Nanobody substitutions against Immunity protein 35

The starting design is a 126-residue nanobody with no settled position on its target, Immunity protein 35 from Burkholderiaceae, whose sequence here may be a single domain. All structures and binding outcomes are computed by a model, not measured.

Target: MKVRELLHALRDVDADSTVLFLAEHADADDADEVCEVYLAPRPWTYESGDYGARGYQSWYPYRPEQRGSAYASVRYETRRVVVLSTGPTNLRFVRPEDMLSDFGPEAR

Starting design: QVQLVESGGGLVQAGGSLRLSCAVSGRTDSIASIGWFRQAPGKEREFVATINWRDGSTLYADSVKGRFTISRDTAKNMVFLQMNSLKIEDTALYYCAVLYILSSEAARNPEYYAYWGQGTQVTVSS

A model of the two together, with the target as the first chain:
């Protein structure tokens, strides 16, 4: 989902509504409140491919590492992201240069 | 991706006033807040004030409420800390810092801030 699509979907809602998150396959009583919005200052890696017989997707804030032989058809994209979280995460310790130090200051 | 440069520190008598400036350069489109922090010798870095880059809302430490005012000049990408009624206990190295997280809890906590200036010394004499 793009930020533009989310803003359009929310255009007429009550601005005082509480924002909740439900994970995939979660029960209705497993919602958590969104309390943090991370405006990522650098792009993230979007990785997709096959692991064994299953397709997979992964998002992470650093340059991709080479995958082992169990991985197939691996594709990488660089995307700008906004991250919603339901509590403190290790993103609070991420500085752009620390997560991309292996890739150089301008490259990533 | 951003650079922060503080200025305006110096020596001032108790009860006096001082205005600190933070020049923000580089990429600013992801900034959530700019905050001021201070560190006295032998103490940990403490929260002073923050300004939300998006809506201009402000937060203050209880120790500075009513005496200090944080503000922003949007045209110049400058953040200011007006310090009035200065006390000896306000003596510290003052830092500005950038936050990429929209959260009031994060705004008060130095661990959440990604980039820091070099600091400007404020010394309050009796």
């Amino acid at each position: 989902m793009k930020v533009r699509e989310l803003l359009h979907a929310l255009r007429d809602v009550d601005a005082d509504s509480t924002v909740l998150f439900l994970a995939e396959h979660a029960d209705a009583d497993d919602a958590d409140e969104v309390c943090e919005v991370y405006l990522a200052p650098r792009p993230w890696t979007y990785e997709s491919g096959d692991y064994g017989a299953r397709g997979y997707q992964s998002w992470y804030p650093y340059r991709p590492e080479q995958r082992g032989s169990a991985y197939a058809s691996v594709r990488y994209e660089t995307r700008r992201v906004v991250v919603l979280s339901t509590g403190p995460t290790n993103l609070r310790f991420v500085r752009p240069e620390d997560m991309l130090s292996d890739f150089g200051p301008e490259a990533r | 991706q951003v650079q922060l440069v503080e200025s305006g520190g110096g020596l001032v008598q108790a009860g006096g006033s001082l205005r600190l400036s933070c020049a923000v350069s580089g990429r600013t489109d992801s900034i959530a807040s700019i905050g001021w922090f201070r560190q006295a010798p032998g103490k940990e870095r403490e929260f002073v004030a923050t300004i939300n880059w998006r809506d201009g809302s402000t937060l203050y430490a209880d120790s500075v409420k009513g005496r200090f005012t944080i503000s922003r000049d949007t045209a110049k990408n400058m953040v200011f800390l007006q310090m009035n009624s200065l006390k000896i206990e306000d003596t510290a190295l003052y830092y500005c810092a950038v936050l990429y997280i929209l959260s009031s809890e994060a705004a008060r906590n130095p661990e959440y801030y990604a980039y820091w200036g070099q600091g400007t010394q404020v010394t309050v004499s009796s």

Numbering runs sequentially along each chain, without an antibody scheme. Each round modifies the best design so far, the incumbent, which changes only when a variant beats it.

Round 1 is Y100→L in the binder's CDR3, where the tyrosine has no reliable contacts to describe. The substitution makes predicted binding weaker. The variant also lacks a settled position, so contacts cannot explain the loss of ground.

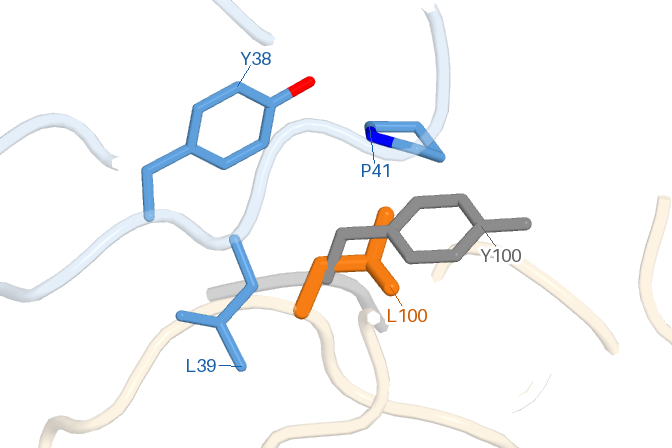
Y100→L, with the old side chain in gray, the new one in orange and target Y38, L39 and P41 in blue. In every panel, a dashed line is a polar contact in that particular model; only those that persist from model to model count as bonds in the text.

Round 2 is I31→L, at a CDR1 residue with no known partner. It renders the modelled binder less sticky toward the target. Leucine is the same size but branches farther from the backbone, which might alter the loop, though no contacts support that idea.

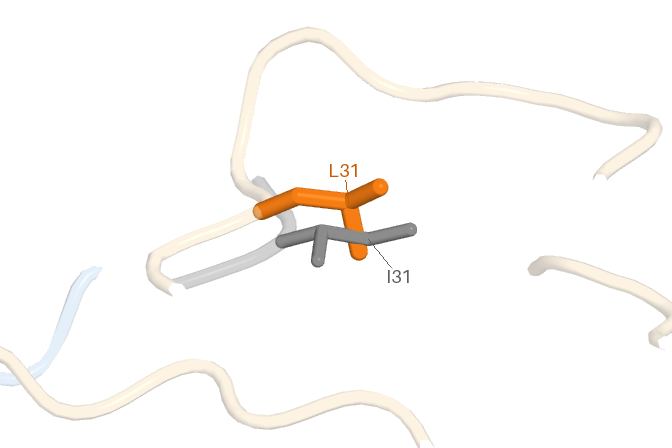
I31→L, with no target residue near enough to draw.

Round 3 pairs S30→M + Y100→F, removing hydroxyls of unknown role from CDR1 and CDR3. Predicted binding is essentially unaffected. The placement stays uncertain, and the two effects cannot be separated.

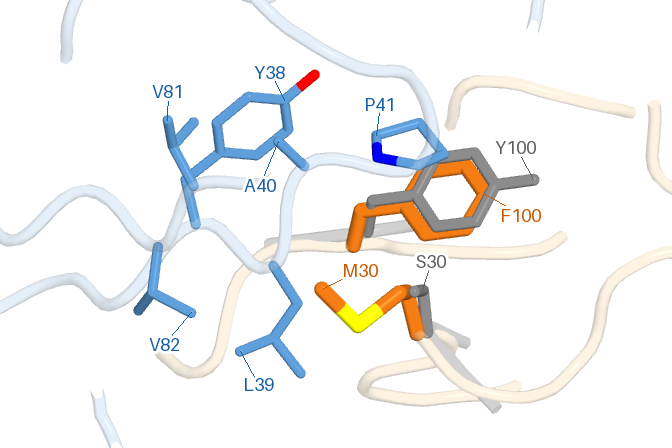
S30→M + Y100→F beside target Y38, L39, A40, P41, V81 and V82.

Round 4 is L102→F + Y115→W, enlarging two CDR3 residues with no established contacts. The complex is expected to bind less tightly than the incumbent. No dependable interface emerges to show which larger side chain is responsible.

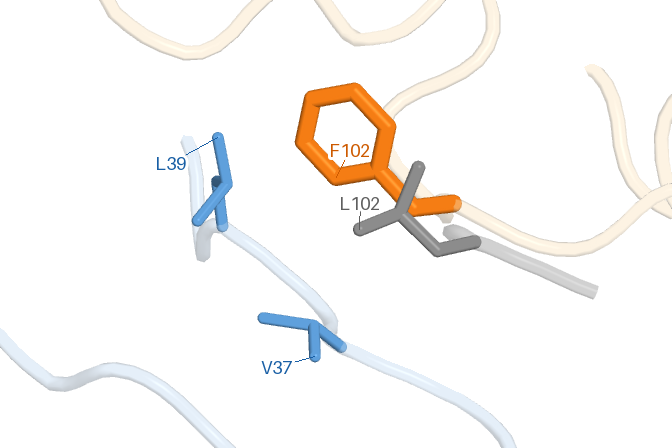
L102→F beside target V37 and L39.

Round 5 returns to the still unplaced tyrosine with Y100→H. The binder bearing it is predicted to perform like the incumbent. Contacts remain unresolved, but histidine keeps a flat ring where leucine did not, hinting that shape matters here.

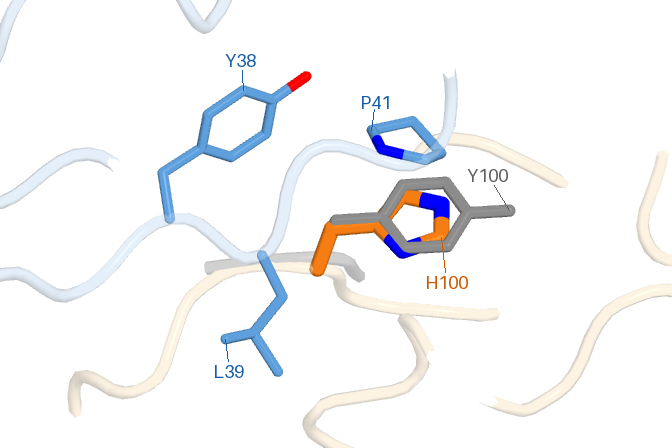
Y100→H beside target Y38, L39 and P41.

Round 6 is R27→H, at a CDR1 arginine with no defined partner. Checked in silico, it looks like a wash. Giving up most of the positive charge does not settle the binder.

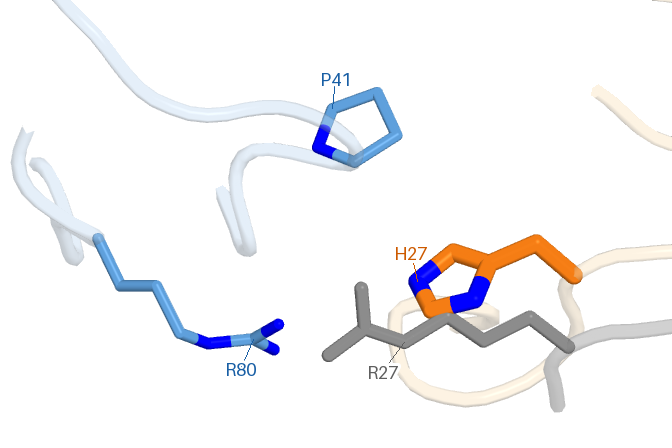
R27→H beside target P41 and R80.

Round 7 replaces the same arginine with a small neutral amide, R27→N. This makes predicted binding no different. The position remains unclear, and both replacements suggest that arginine contributes little at this stage.

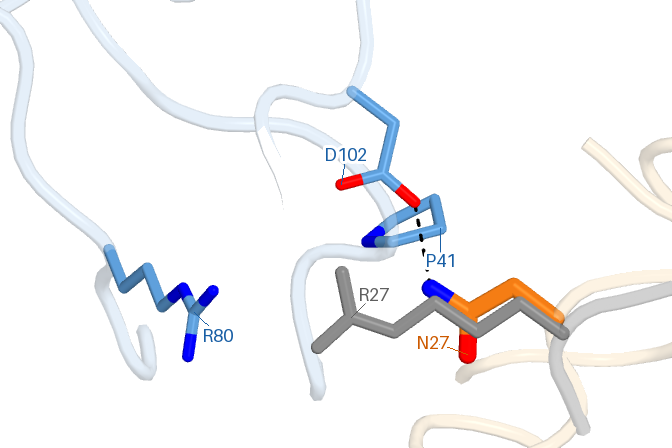
R27→N beside target P41, R80 and D102.

Round 8 is E105→Y, at a CDR3 glutamate with no assignable contacts. It renders the modelled binder stickier and becomes the incumbent. The nanobody now takes a definite position, with Y105 lying against target C35, E36 and P88 and hydrogen bonding to E36. A glutamate there would probably be repelled by E36, whereas tyrosine offers it a donor and gives the proline a ring to rest against.

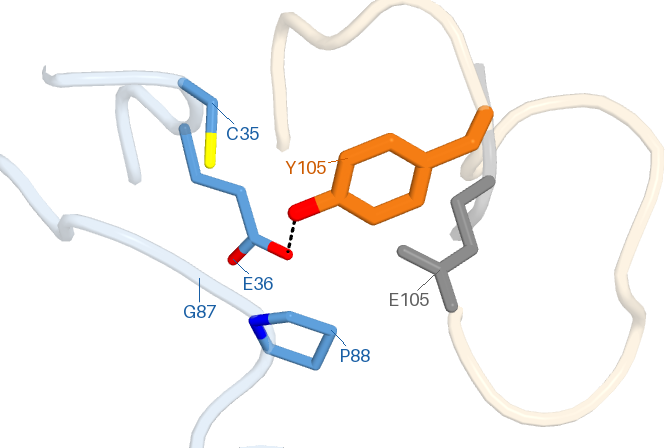
E105→Y beside target C35, E36, G87 and P88.

Round 9 is L102→F + Y105→F. Binder L102 touches target L39 and makes a backbone hydrogen bond with V37, while Y105 holds the contacts just described. Predicted binding suffers, and the placement becomes uncertain again. Phenylalanine at 105 cannot hydrogen bond to E36, and at 102 it may be too bulky, as round 4 also allows. Neither is isolated.

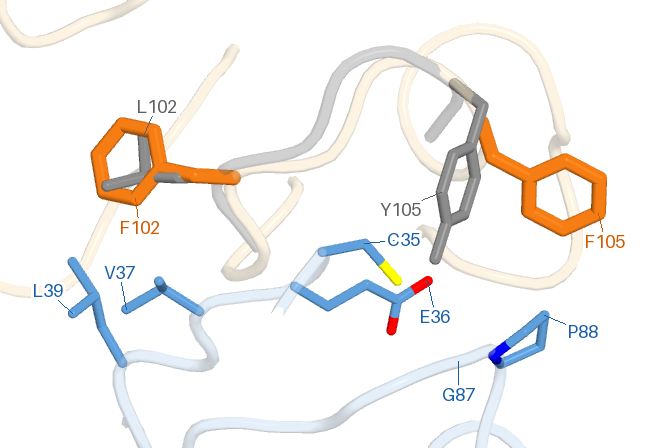
L102→F + Y105→F beside target C35, E36, V37, L39, G87 and P88.

Round 10 is S30→G. This CDR1 serine rests against target L39 and P41 and hydrogen bonds to the backbone of A40. The complex is expected to bind far less tightly than the incumbent, and it loses its defined arrangement. Glycine likely removes a small anchor and loosens the loop. Methionine passed in round 3, but in a pair and before any position had settled.

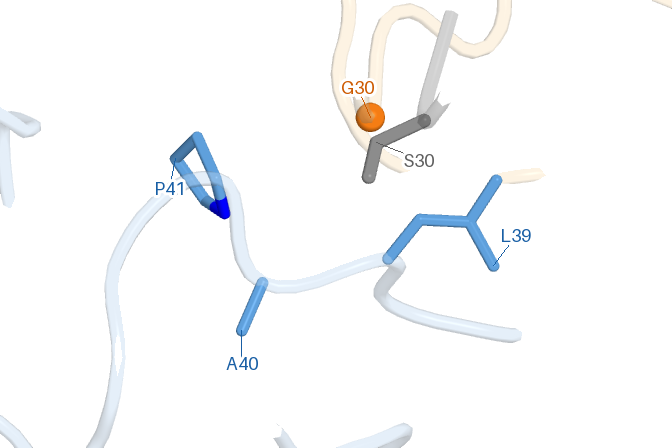
S30→G beside target L39, A40 and P41.

Round 11 is Y115→F, at the end of CDR3, where the tyrosine hydrogen bonds to target R42. The variant is predicted to perform like the incumbent and is not kept. F115 lies against target P96 instead, and the binder's framework Q1 loses its contact and hydrogen bond with target P41. The nonpolar contact may offset these losses, so the hydroxyl seems dispensable.

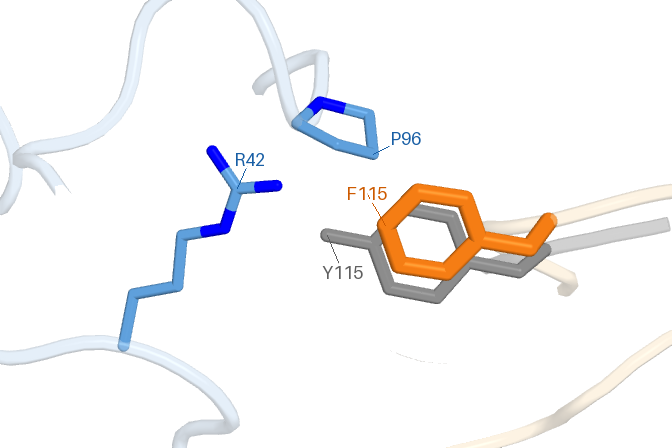
Y115→F beside target R42 and P96.

Round 12 is I101→F, at a CDR3 residue touching target E36 and Y38. In silico it looks like an upgrade, and it is carried forward. F101 keeps those strand contacts and reaches L91 and R92 on a target helix. Bridging strand and helix with a broad ring probably outweighs the contacts lost between binder Q1 and target P41, and binder L102 and target L39.

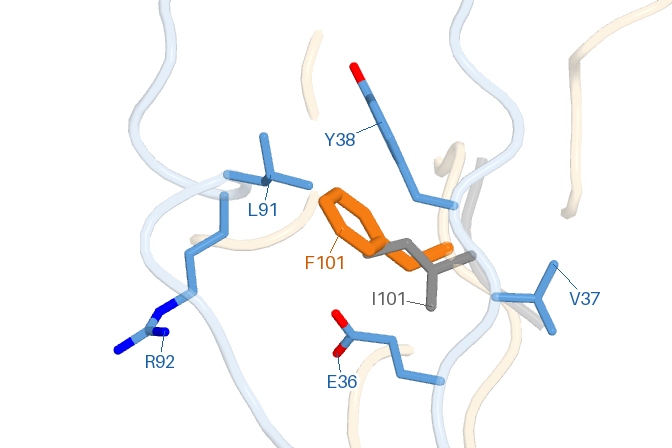
I101→F beside target E36, V37, Y38, L91 and R92.

Round 13 is F101→L + S103→Y, changing that bridging ring and a CDR3 serine that touches target E36. The pair makes predicted binding much weaker, leaving no trustworthy placement. Leucine may fall short of the helix, tyrosine may crowd the strand, or both.

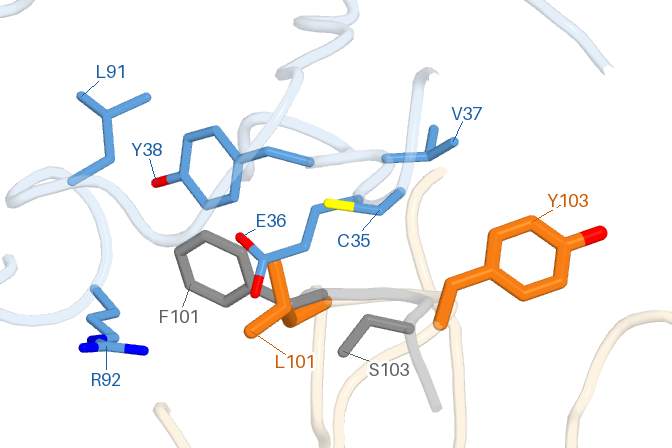
F101→L + S103→Y beside target C35, E36, V37, Y38, L91 and R92.

Round 14 is Y100→R. The tyrosine now sits against target Y38 and P41, with a backbone hydrogen bond to L39. The substitution renders the modelled binder far less sticky, and its position dissolves. A flexible, charged chain probably suits this aromatic and proline surface poorly. That fits the earlier rounds, in which rings were tolerated and leucine was not.

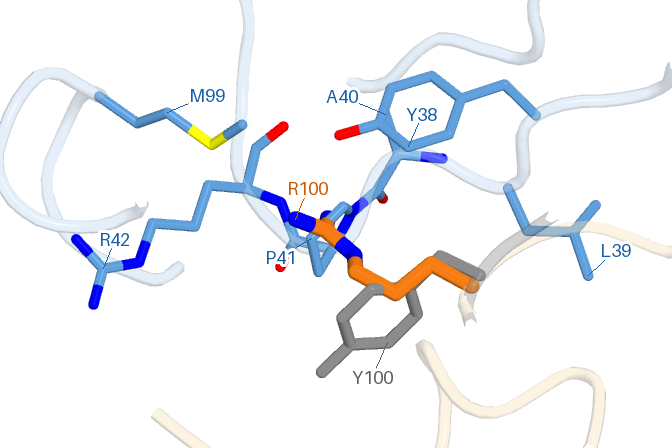
Y100→R laid onto the earlier design's pose, beside target Y38, L39, A40, P41, R42 and M99.

Round 15 is L102→I + A114→L, both in CDR3. L102 touches target V37 and bonds to its backbone, while A114 only grazes target P96. Predicted binding improves, and the pair enters the incumbent. I102 keeps the backbone bond and rests against L39, and L114 covers target P96 and M99. Isoleucine favors an extended backbone and leucine reaches more nonpolar surface, so either or both could account for the gain.

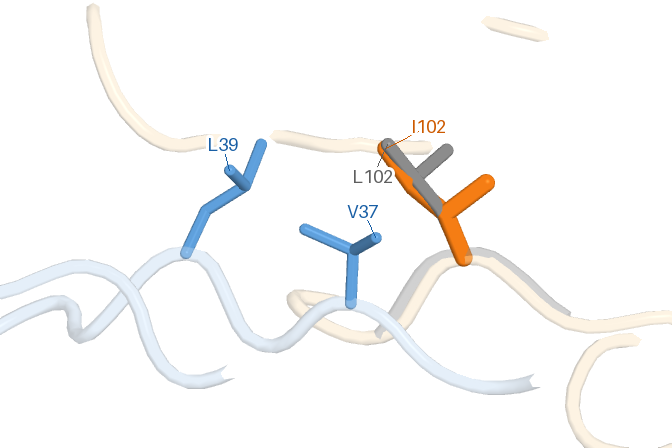
L102→I beside target V37 and L39.

Round 16 is D29→E + I102→V. D29 in CDR1 forms a salt bridge with target R80, and I102 engages V37 and L39. The complex is expected to bind about as tightly as the incumbent, which stays. E29 finds no lasting partner, V102 keeps only the backbone bond, and binder R27 gains contact with target D102. That may compensate, or the lost contacts may matter little.

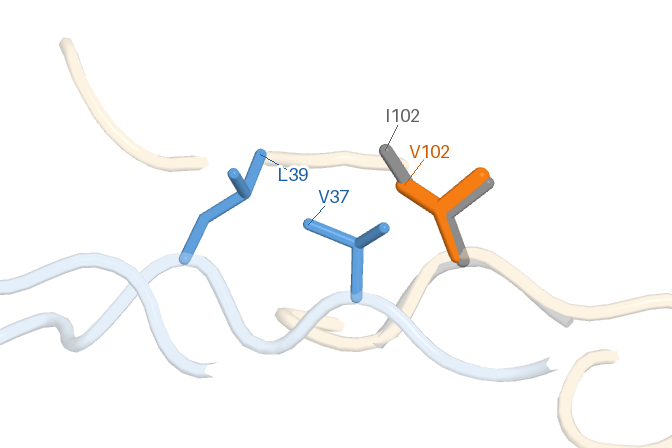
I102→V beside target V37 and L39.

The best design is therefore the round 15 variant, carrying I101→F + L102→I + E105→Y + A114→L. It is predicted to bind far better than the start, with moderate confidence in the interface.

Final design: QVQLVESGGGLVQAGGSLRLSCAVSGRTDSIASIGWFRQAPGKEREFVATINWRDGSTLYADSVKGRFTISRDTAKNMVFLQMNSLKIEDTALYYCAVLYFISSYAARNPEYYLYWGQGTQVTVSS

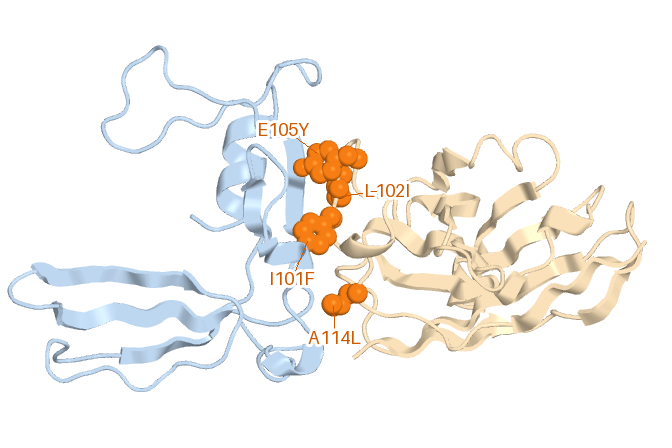
The final complex, target in pale blue and binder in pale orange, with side chains that differ from the start as orange spheres.

The predictions favor a CDR3 that runs along the target strand from C35 to L39, with binder positions 100 and 102 bonding to the backbone of L39 and V37. They favor a ring at 100 against Y38 and P41, phenylalanine at 101 reaching L91 and R92, and tyrosine at 105 beside E36 and P88. A branched aliphatic residue at 102 and leucine at 114, over P96 and M99, are supported as a pair. In CDR1, serine at 30 is worth keeping.

Around this core, binder E111 forms a salt bridge with target R92 and Y112 leans on it, though neither was varied. Positions 27, 29 and 115 appear more forgiving, and binder R27 ends up close to the like charge of target R80. The predictions argue against leucine or arginine at 100, leucine at 31, glycine at 30 and glutamate at 105. Phenylalanine at 102 or 105, leucine at 101, tyrosine at 103 and tryptophan at 115 deserve caution, although each lost ground only alongside another substitution.